# Fitting a nanobody to the loops of an iron-sulfur protein

A surface made mostly of loops poses an awkward chemical problem. Its glycines and serines offer little to bury, and its exposed backbone is already well served by water, so a binder must replace those hydrogen bonds while covering what nonpolar surface it can find. The target here was such a case: a 2Fe-2S iron-sulfur cluster binding domain protein from Candidatus Micrarchaeota.

Target sequence: MAKVTVKNDNQTVEVPDGSLLAELDGKTSILFACKSGSCGSCKCKVLEGKENLEPPNDVEQSGLATFGTDPEDRLLCVAKIKKGSVKVEY

Starting nanobody: DVQLVESGGGLVQAGGSLRVSCAASGRTDNINAEGWFRQAPGKEREFVAAIRVSTGITYYADSVKGRFTISRDSAKNTVYLQMNSLKPEDTAVYYCAAYVRKTDPYTGPVYQETYWGQGTQVTVSS

Co-folded model of the target and the binder:
Amino acid sequence: MAKVTVKNDNQTVEVPDGSLLAELDGKTSILFACKSGSCGSCKCKVLEGKENLEPPNDVEQSGLATFGTDPEDRLLCVAKIKKGSVKVEY
Amino acid sequence: DVQLVESGGGLVQAGGSLRVSCAASGRTDNINAEGWFRQAPGKEREFVAAIRVSTGITYYADSVKGRFTISRDSAKNTVYLQMNSLKPEDTAVYYCAAYVRKTDPYTGPVYQETYWGQGTQVTVSS
């Protein structure tokens, strides 16, 4: 099981290895409005464990070009966690 | 916990404008964000716009960006969707949504529930 810590919630949620992080919808206070990477609502800064995420795919790269303000930003609705732990803040 | 009532739907000609409203009542102090979704006949419900309550930051679907504006009156707990330059493809039932942050009183985990209004019909004629 991979682990995602949401600093804003002070809690850790477990998801299967390789999961799309849109699976956090409803399990955290992160906003997953469009779930397509096109609106920017799921943008989070990765505080720890960025190596445990798959690199941004083409959809995420396009969204980050529009909505990203920090090199540590990811759009969680279209991101996948490989394994291990990651810590995010929104 | 939260009740949402939409109003303002109707029939409008293409190119026209319409404003829909959503009044929230009940336990509104834990609302993180509010938004609008729409569902056309035979299609899945799709995201239209959202606003984060604490910051006022807005988010839009690509299909409505530049034409629709979401706004919120915090004193009235009411969110609005101003729809300009309407097209026949904007025809749908428009649903208000509220994203409510909750904590389980016995176990303590944070979670978020989505509450929905009954919907208001918007019809754009050509």

All structures were computer models, and every effect on binding was predicted from those models, not measured. Residues are numbered sequentially along each chain, without an antibody numbering scheme.

In the starting model, the nanobody's A33, R52, Y59 and Y99 gathered around the target's L31. Framework residue F47 lay against the target's A33, C34 and C39, while CDR3 reached target residues D9, Q11, G26 and S29. Each variant was compared with the baseline, the best design up to that point.

1. P109A replaced a CDR3 proline that only grazed the target's Q11. The variant was a better predicted binder and became the baseline. Alanine touched Q11 just as lightly, while the nanobody's Y59 lost its packing on target C39, and its R101 on target S29. The contacts do not explain the gain, though removing the proline ring may have let the loop settle more comfortably.

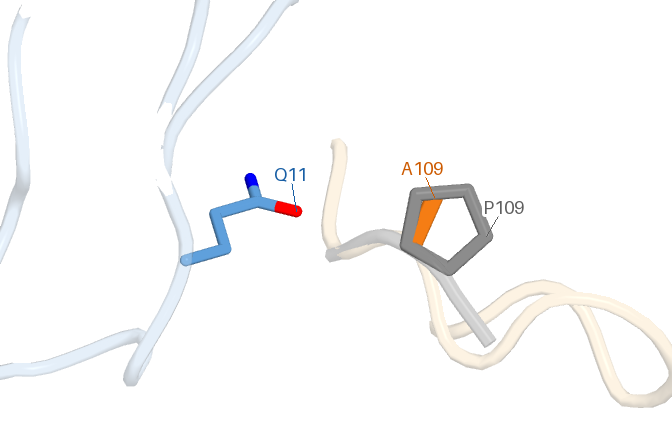
P109A beside target Q11, with the old side chain in gray, the new one in orange and target residues in blue. Here and below, any dashes link polar atoms that lie close in one sampled model; the text goes by what most predictions agree on, which may be fewer bonds.

2. Y59F/Q112I changed a CDR2 tyrosine resting on target L31, G40 and S41, and a CDR3 glutamine whose backbone hydrogen-bonded to that of target G26. Together they gave a better predicted binder, and both were carried forward. F59 kept the same neighbors without the hydroxyl, and I112 kept the backbone bond while adding packing on G26 and S29. Either substitution could have helped by putting less polar surface against the target.

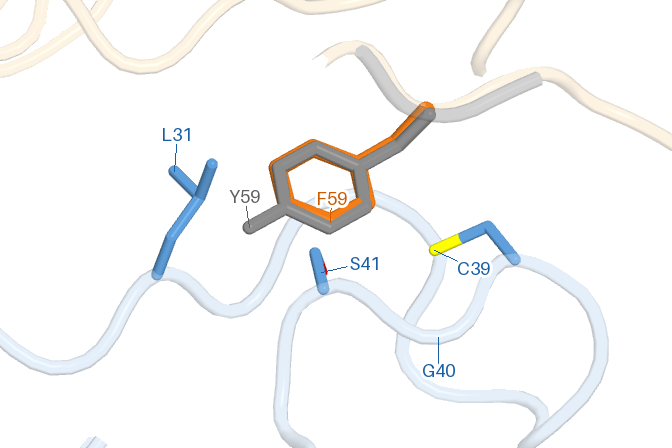
Y59F with target L31, C39, G40 and S41.

3. Y99F/Y111S altered two CDR3 tyrosines, the first packed on target L31 and the second brushing G26 and K27. The result was neither a better nor a poorer predicted binder, so the baseline stayed. F99 still met L31, and S111 still skimmed the same loop. Apparently neither the hydroxyl at 99 nor the ring at 111 contributed much.

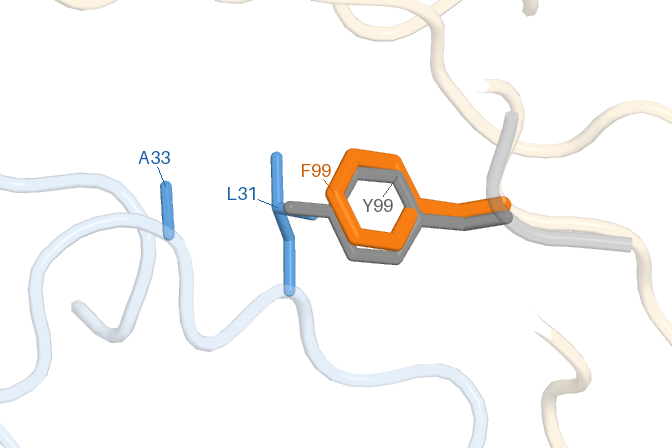
Y99F with target L31 and A33.

4. In R52W/V110P, the CDR2 arginine had packed on target Y90 and hydrogen-bonded to the backbone of S41. The CDR3 valine had rested on target D9, with its backbone bonded to Q11. This was a much poorer predicted binder, and the model could not place it reliably. Tryptophan's bulk or proline's constraint on the backbone might have been responsible.

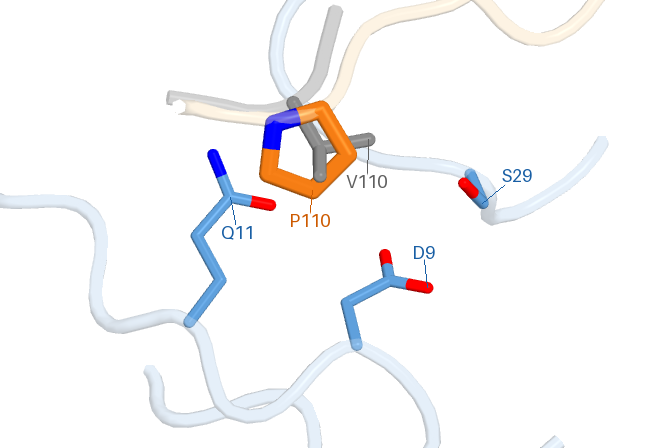
V110P with target D9, Q11 and S29.

5. Y111S/I112R changed the tyrosine skimming target G26 and K27, along with the isoleucine that bonded to G26 and packed on G26 and S29. The variant was a poorer predicted binder. R112 kept the backbone bond and formed a salt bridge with target D25, but lost isoleucine's packing. S111 also grazed target T28, and the nanobody's R101 regained S29. Since Y111S had seemed harmless in variant 3, arginine was the likelier cause: an exposed salt bridge competes with water and may not repay lost packing.

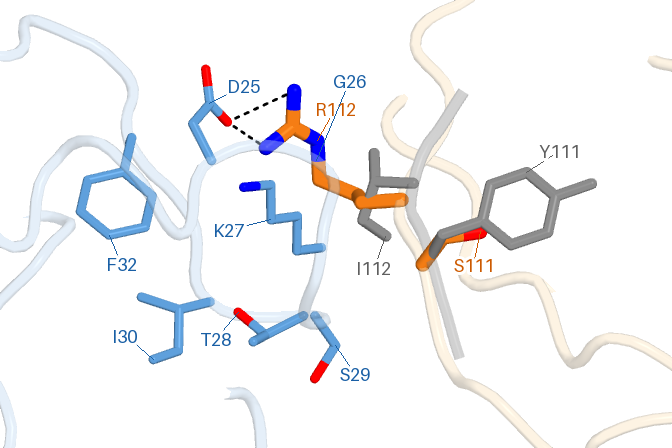
I112R and Y111S with target D25 through I30, and F32.

6. N32Y/R101Y put tyrosines in place of a CDR1 asparagine, hydrogen-bonded to the backbone of target S29, and a CDR3 arginine, salt-bridged to target D9. A much poorer predicted binder resulted, with no dependable binding orientation. Tyrosine lacks arginine's charge and holds its polar group much farther out than asparagine does, so both interactions may have suffered.

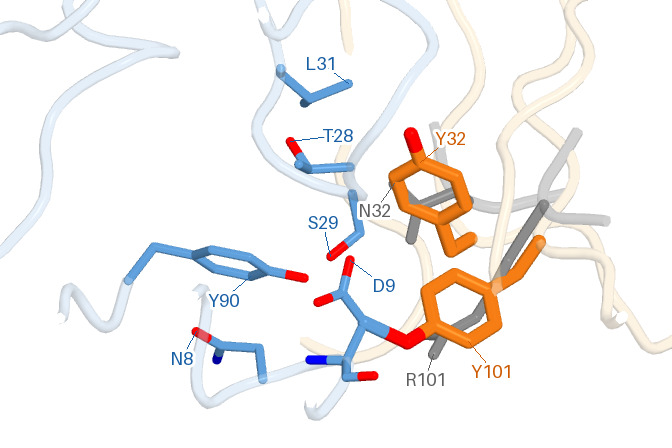
R101Y and N32Y with target N8, D9, T28, S29, L31 and Y90.

7. F59S/G108T replaced the ring covering target L31, G40 and S41, and a CDR3 glycine at the edge of target Q11. It was a much poorer predicted binder whose position on the target was uncertain. Serine is probably too small to cover that patch, though threonine could also have strained a loop that relied on glycine's flexibility.

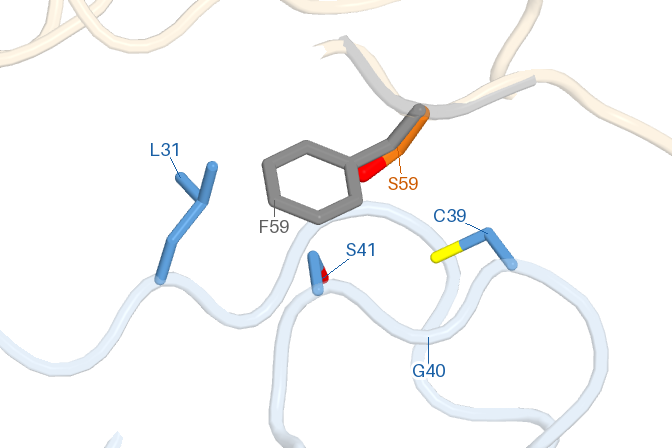
F59S, with the variant laid onto the earlier design's pose, beside target L31, C39, G40 and S41.

8. R52Y/F59D changed two CDR2 residues, the arginine against target S41 and Y90 and the phenylalanine against L31, G40 and S41. This pair made a much poorer predicted binder, and no convincing complex emerged. Burying aspartate beside a leucine would be costly, and tyrosine may have been a poor stand-in for the flexible arginine. Their effects could not be separated.

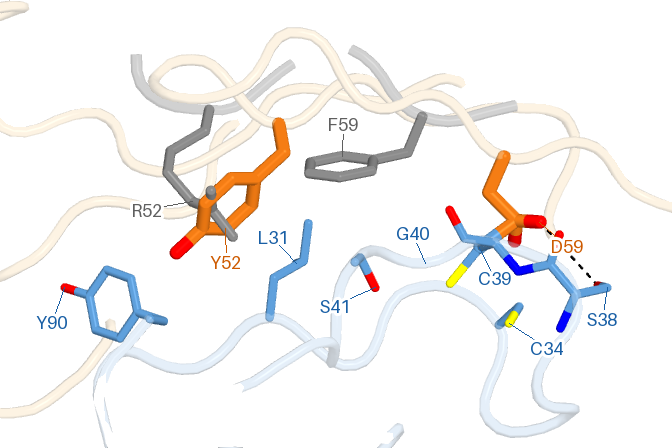
R52Y and F59D with target L31, C34, S38, C39, G40, S41 and Y90.

9. N32H/E34D changed the asparagine bonded to the backbone of target S29, and a CDR1 glutamate with no lasting target contact. The variant was a better predicted binder and became the new baseline. H32 kept the hydrogen bond and added packing on target S29, L31 and Y90. D34 made no regular contact, and I112 lost its packing on target G26. Histidine's combination of polar nitrogens and a flat ring plausibly explained the gain, although an indirect effect of D34 remained possible.

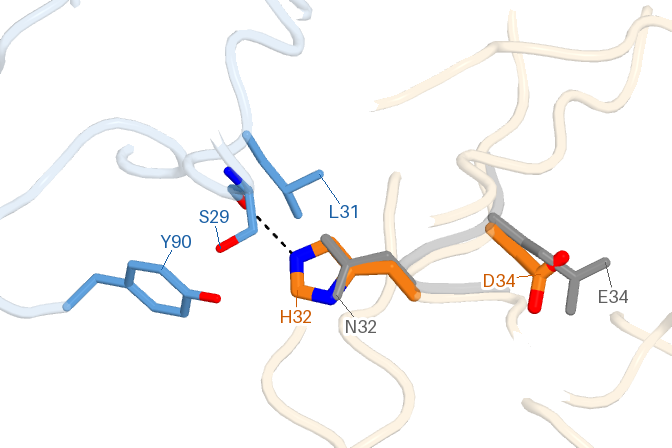
N32H and E34D with target S29, L31 and Y90.

10. H32F/Y111L exchanged that histidine, which touched target S29, L31 and Y90, and the tyrosine skimming G26 and K27. The outcome was a much poorer predicted binder. F32 retained only packing on S29, and L111 grazed only G26. Elsewhere, the nanobody's R52 bonded to the S29 backbone, V110 traded its D9 contact and Q11 hydrogen bond for packing on Q11, and I112 shifted its packing from S29 to G26. Phenylalanine cannot hydrogen-bond as histidine does, which may have unsettled the wider interface.

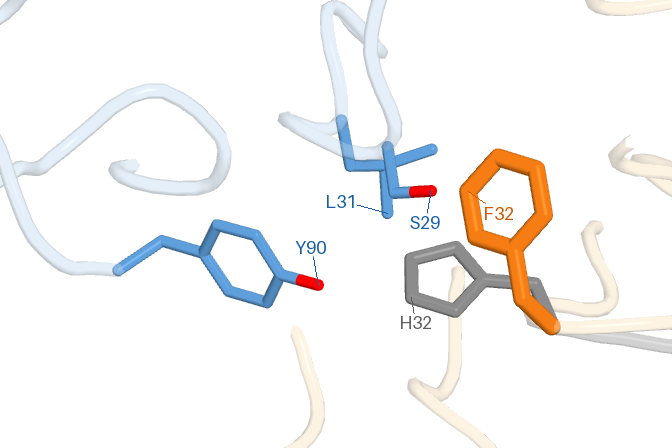
H32F with target S29, L31 and Y90.

11. R101K/Y111L replaced the arginine paired with target D9 and the tyrosine near target G26 and K27. The variant was about as good a predicted binder as the baseline, which was retained. L111 brushed the same residues, K101 only grazed D9 and S29, and the nanobody's H32 lost its packing on target Y90. Losing the salt bridge seemed to cost little, perhaps because lysine kept a positive charge nearby. Tolerance of Y111L here also pointed toward H32F as the trouble in variant 10.

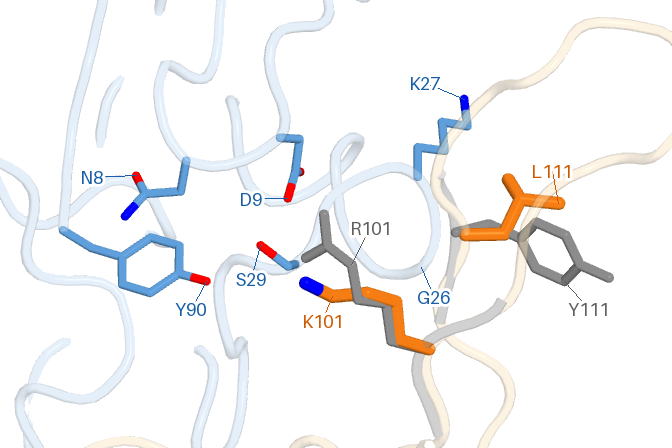
R101K and Y111L with target N8, D9, G26, K27, S29 and Y90.

12. R52T/A109Y changed the arginine, which in this baseline packed on target Y90, and the alanine near target Q11. Together they produced a much poorer predicted binder. T52 had no consistent contact with the target, while Y109, despite its size, still only brushed Q11. The lost reach to Y90 was the more visible explanation, but tyrosine might also have disturbed CDR3.

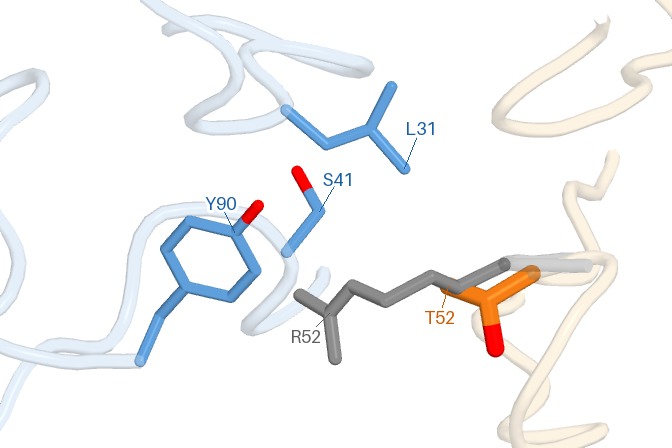
R52T with target L31, S41 and Y90.

13. R52F/V110D replaced the arginine against target Y90 and the valine against target D9 and Q11. This variant was a much poorer predicted binder, for which the model found no trustworthy arrangement. Aspartate would put a negative charge beside D9, inviting repulsion. Phenylalanine joined tryptophan, tyrosine and threonine as a costly-looking replacement for R52, though each had come with a second substitution.

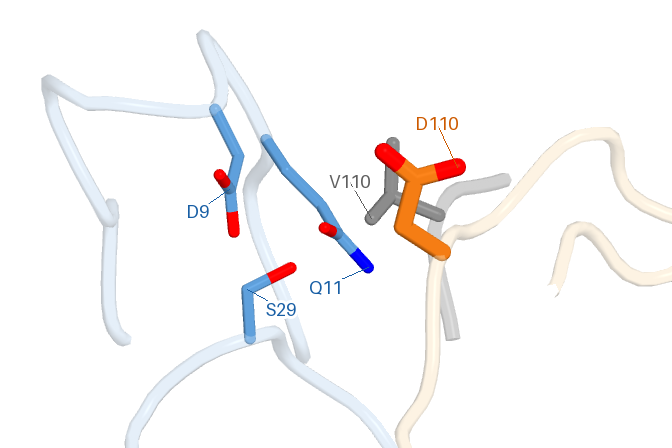
V110D with target D9, Q11 and S29.

14. A33L enlarged the nanobody's CDR1 alanine, which packed on target L31. This substitution alone gave a much poorer predicted binder and left the docking unresolved. With several nanobody side chains already surrounding L31, there was probably room for a methyl group but not for a branched leucine.

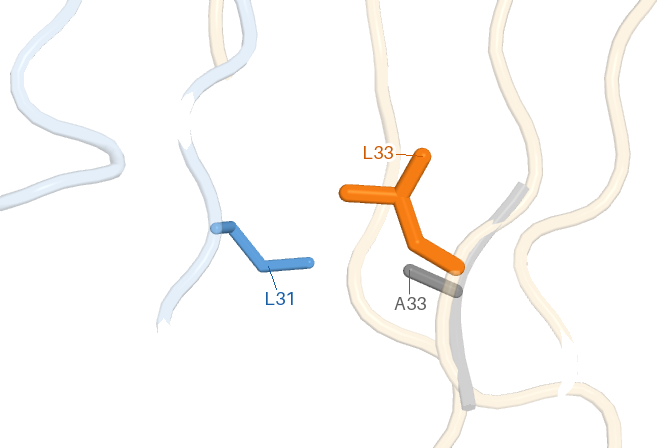
Nanobody substitution A33L beside target L31.

15. A109S added a hydroxyl to the alanine at the fringe of target Q11. It proved an equivalent predicted binder, and alanine was kept. Serine made the same glancing contact and gained no hydrogen bond to the target, suggesting that either small residue suited this spot.

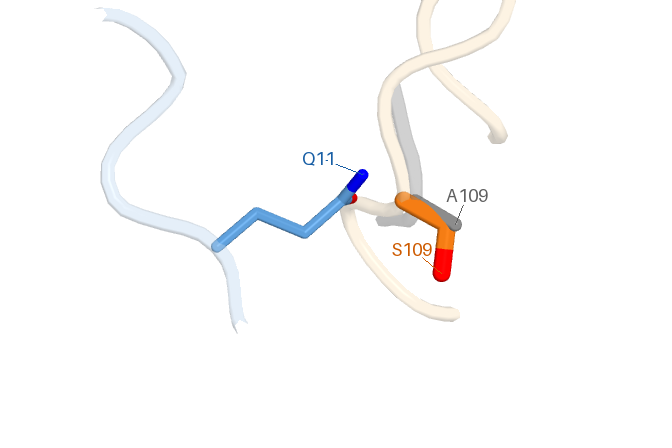
A109S beside target Q11.

16. R101H replaced the arginine salt-bridged to target D9. The variant was a poorer predicted binder. H101 only skimmed D9 and S29, much as lysine had in variant 11. Histidine, however, is shorter and mostly uncharged at neutral pH, so a long, positive side chain may have mattered more than the exact salt bridge.

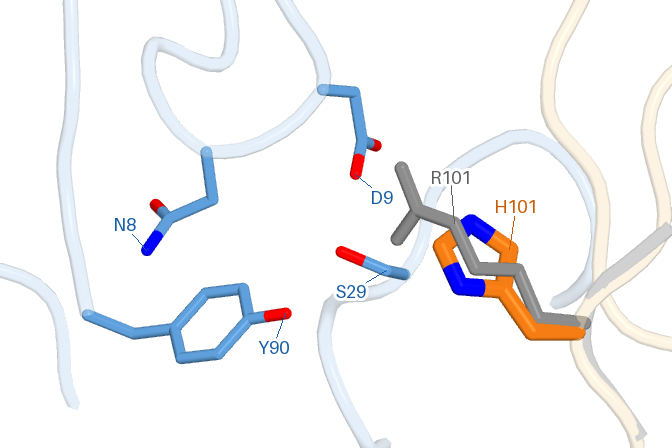
R101H with target N8, D9, S29 and Y90.

17. H32F/G108S changed the histidine contacting target S29, L31 and Y90, and the glycine bordering target Q11. The pair yielded a much poorer predicted binder. F32 again kept only its packing on S29, and S108 made no persistent contact. The nanobody's R52 bonded to the S29 backbone, F59 gained C39, V110 packed on Q11 and I112 lost S29. The resemblance to variant 10 implicated H32F, although losing glycine may have contributed.

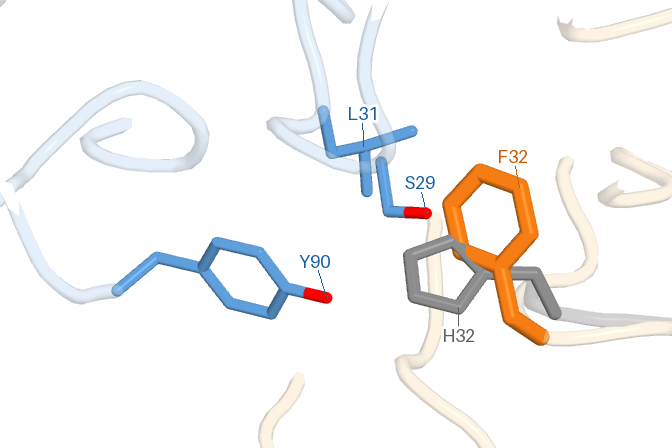
H32F with target S29, L31 and Y90.

18. V110P replaced the valine that packed on target D9 and hydrogen-bonded through its backbone to Q11. On its own, it made a much poorer predicted binder. P110 kept a hydrogen bond to Q11 and packed against it but left D9, while the nanobody's I112 regained packing on target G26. The rigid ring probably shifted how CDR3 lay on the target, and could have accounted for much of the loss in variant 4.

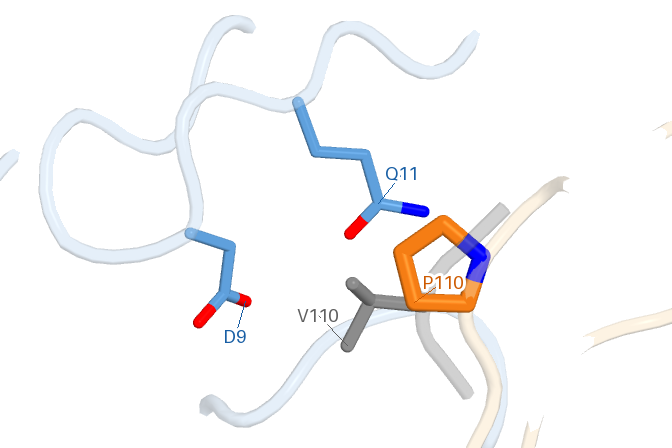
V110P with target D9 and Q11.

The best design was variant 9, carrying N32H/E34D/Y59F/P109A/Q112I. It was a much better predicted binder than the starting nanobody, with a confidently modelled interface.

Final sequence: DVQLVESGGGLVQAGGSLRVSCAASGRTDNIHADGWFRQAPGKEREFVAAIRVSTGITFYADSVKGRFTISRDSAKNTVYLQMNSLKPEDTAVYYCAAYVRKTDPYTGAVYIETYWGQGTQVTVSS

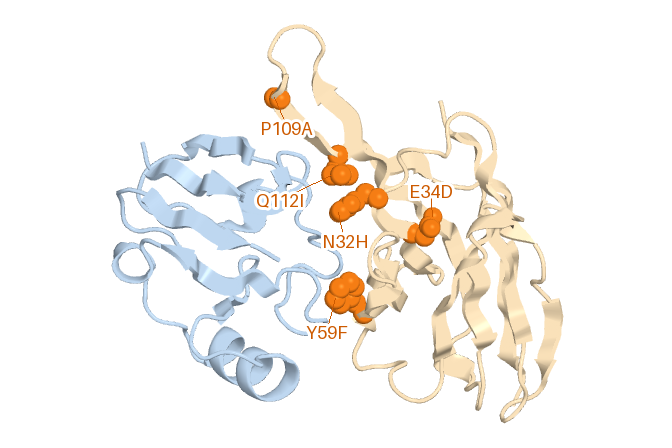
The final complex, with the target in pale blue, the nanobody in pale orange and side chains that differ from the start as orange spheres.

The predictions favor a close fit around the target's L31 and S29. On the nanobody, that means a small alanine at 33, an aromatic ring at 99, and histidine at 32, which both packs and hydrogen-bonds to the S29 backbone. Beside these, they favor phenylalanine at 59 over target G40 and S41, and arginine at 52 reaching Y90, though neither position was changed alone. F47 covered the target's A33, C34 and C39 but was never varied.

Along CDR3, the predictions favor arginine or lysine at 101 near target D9, valine at 110 against D9 and Q11, and isoleucine at 112, packing on S29 while its backbone pairs with G26. Position 111 looks permissive, and 109 accepts alanine or serine. The clearest things to avoid are leucine at 33, proline at 110 and histidine at 101. Paired substitutions also argue against large aromatics at 32, small or charged residues at 59, aspartate at 110, arginine at 112, and replacing R52 or G108.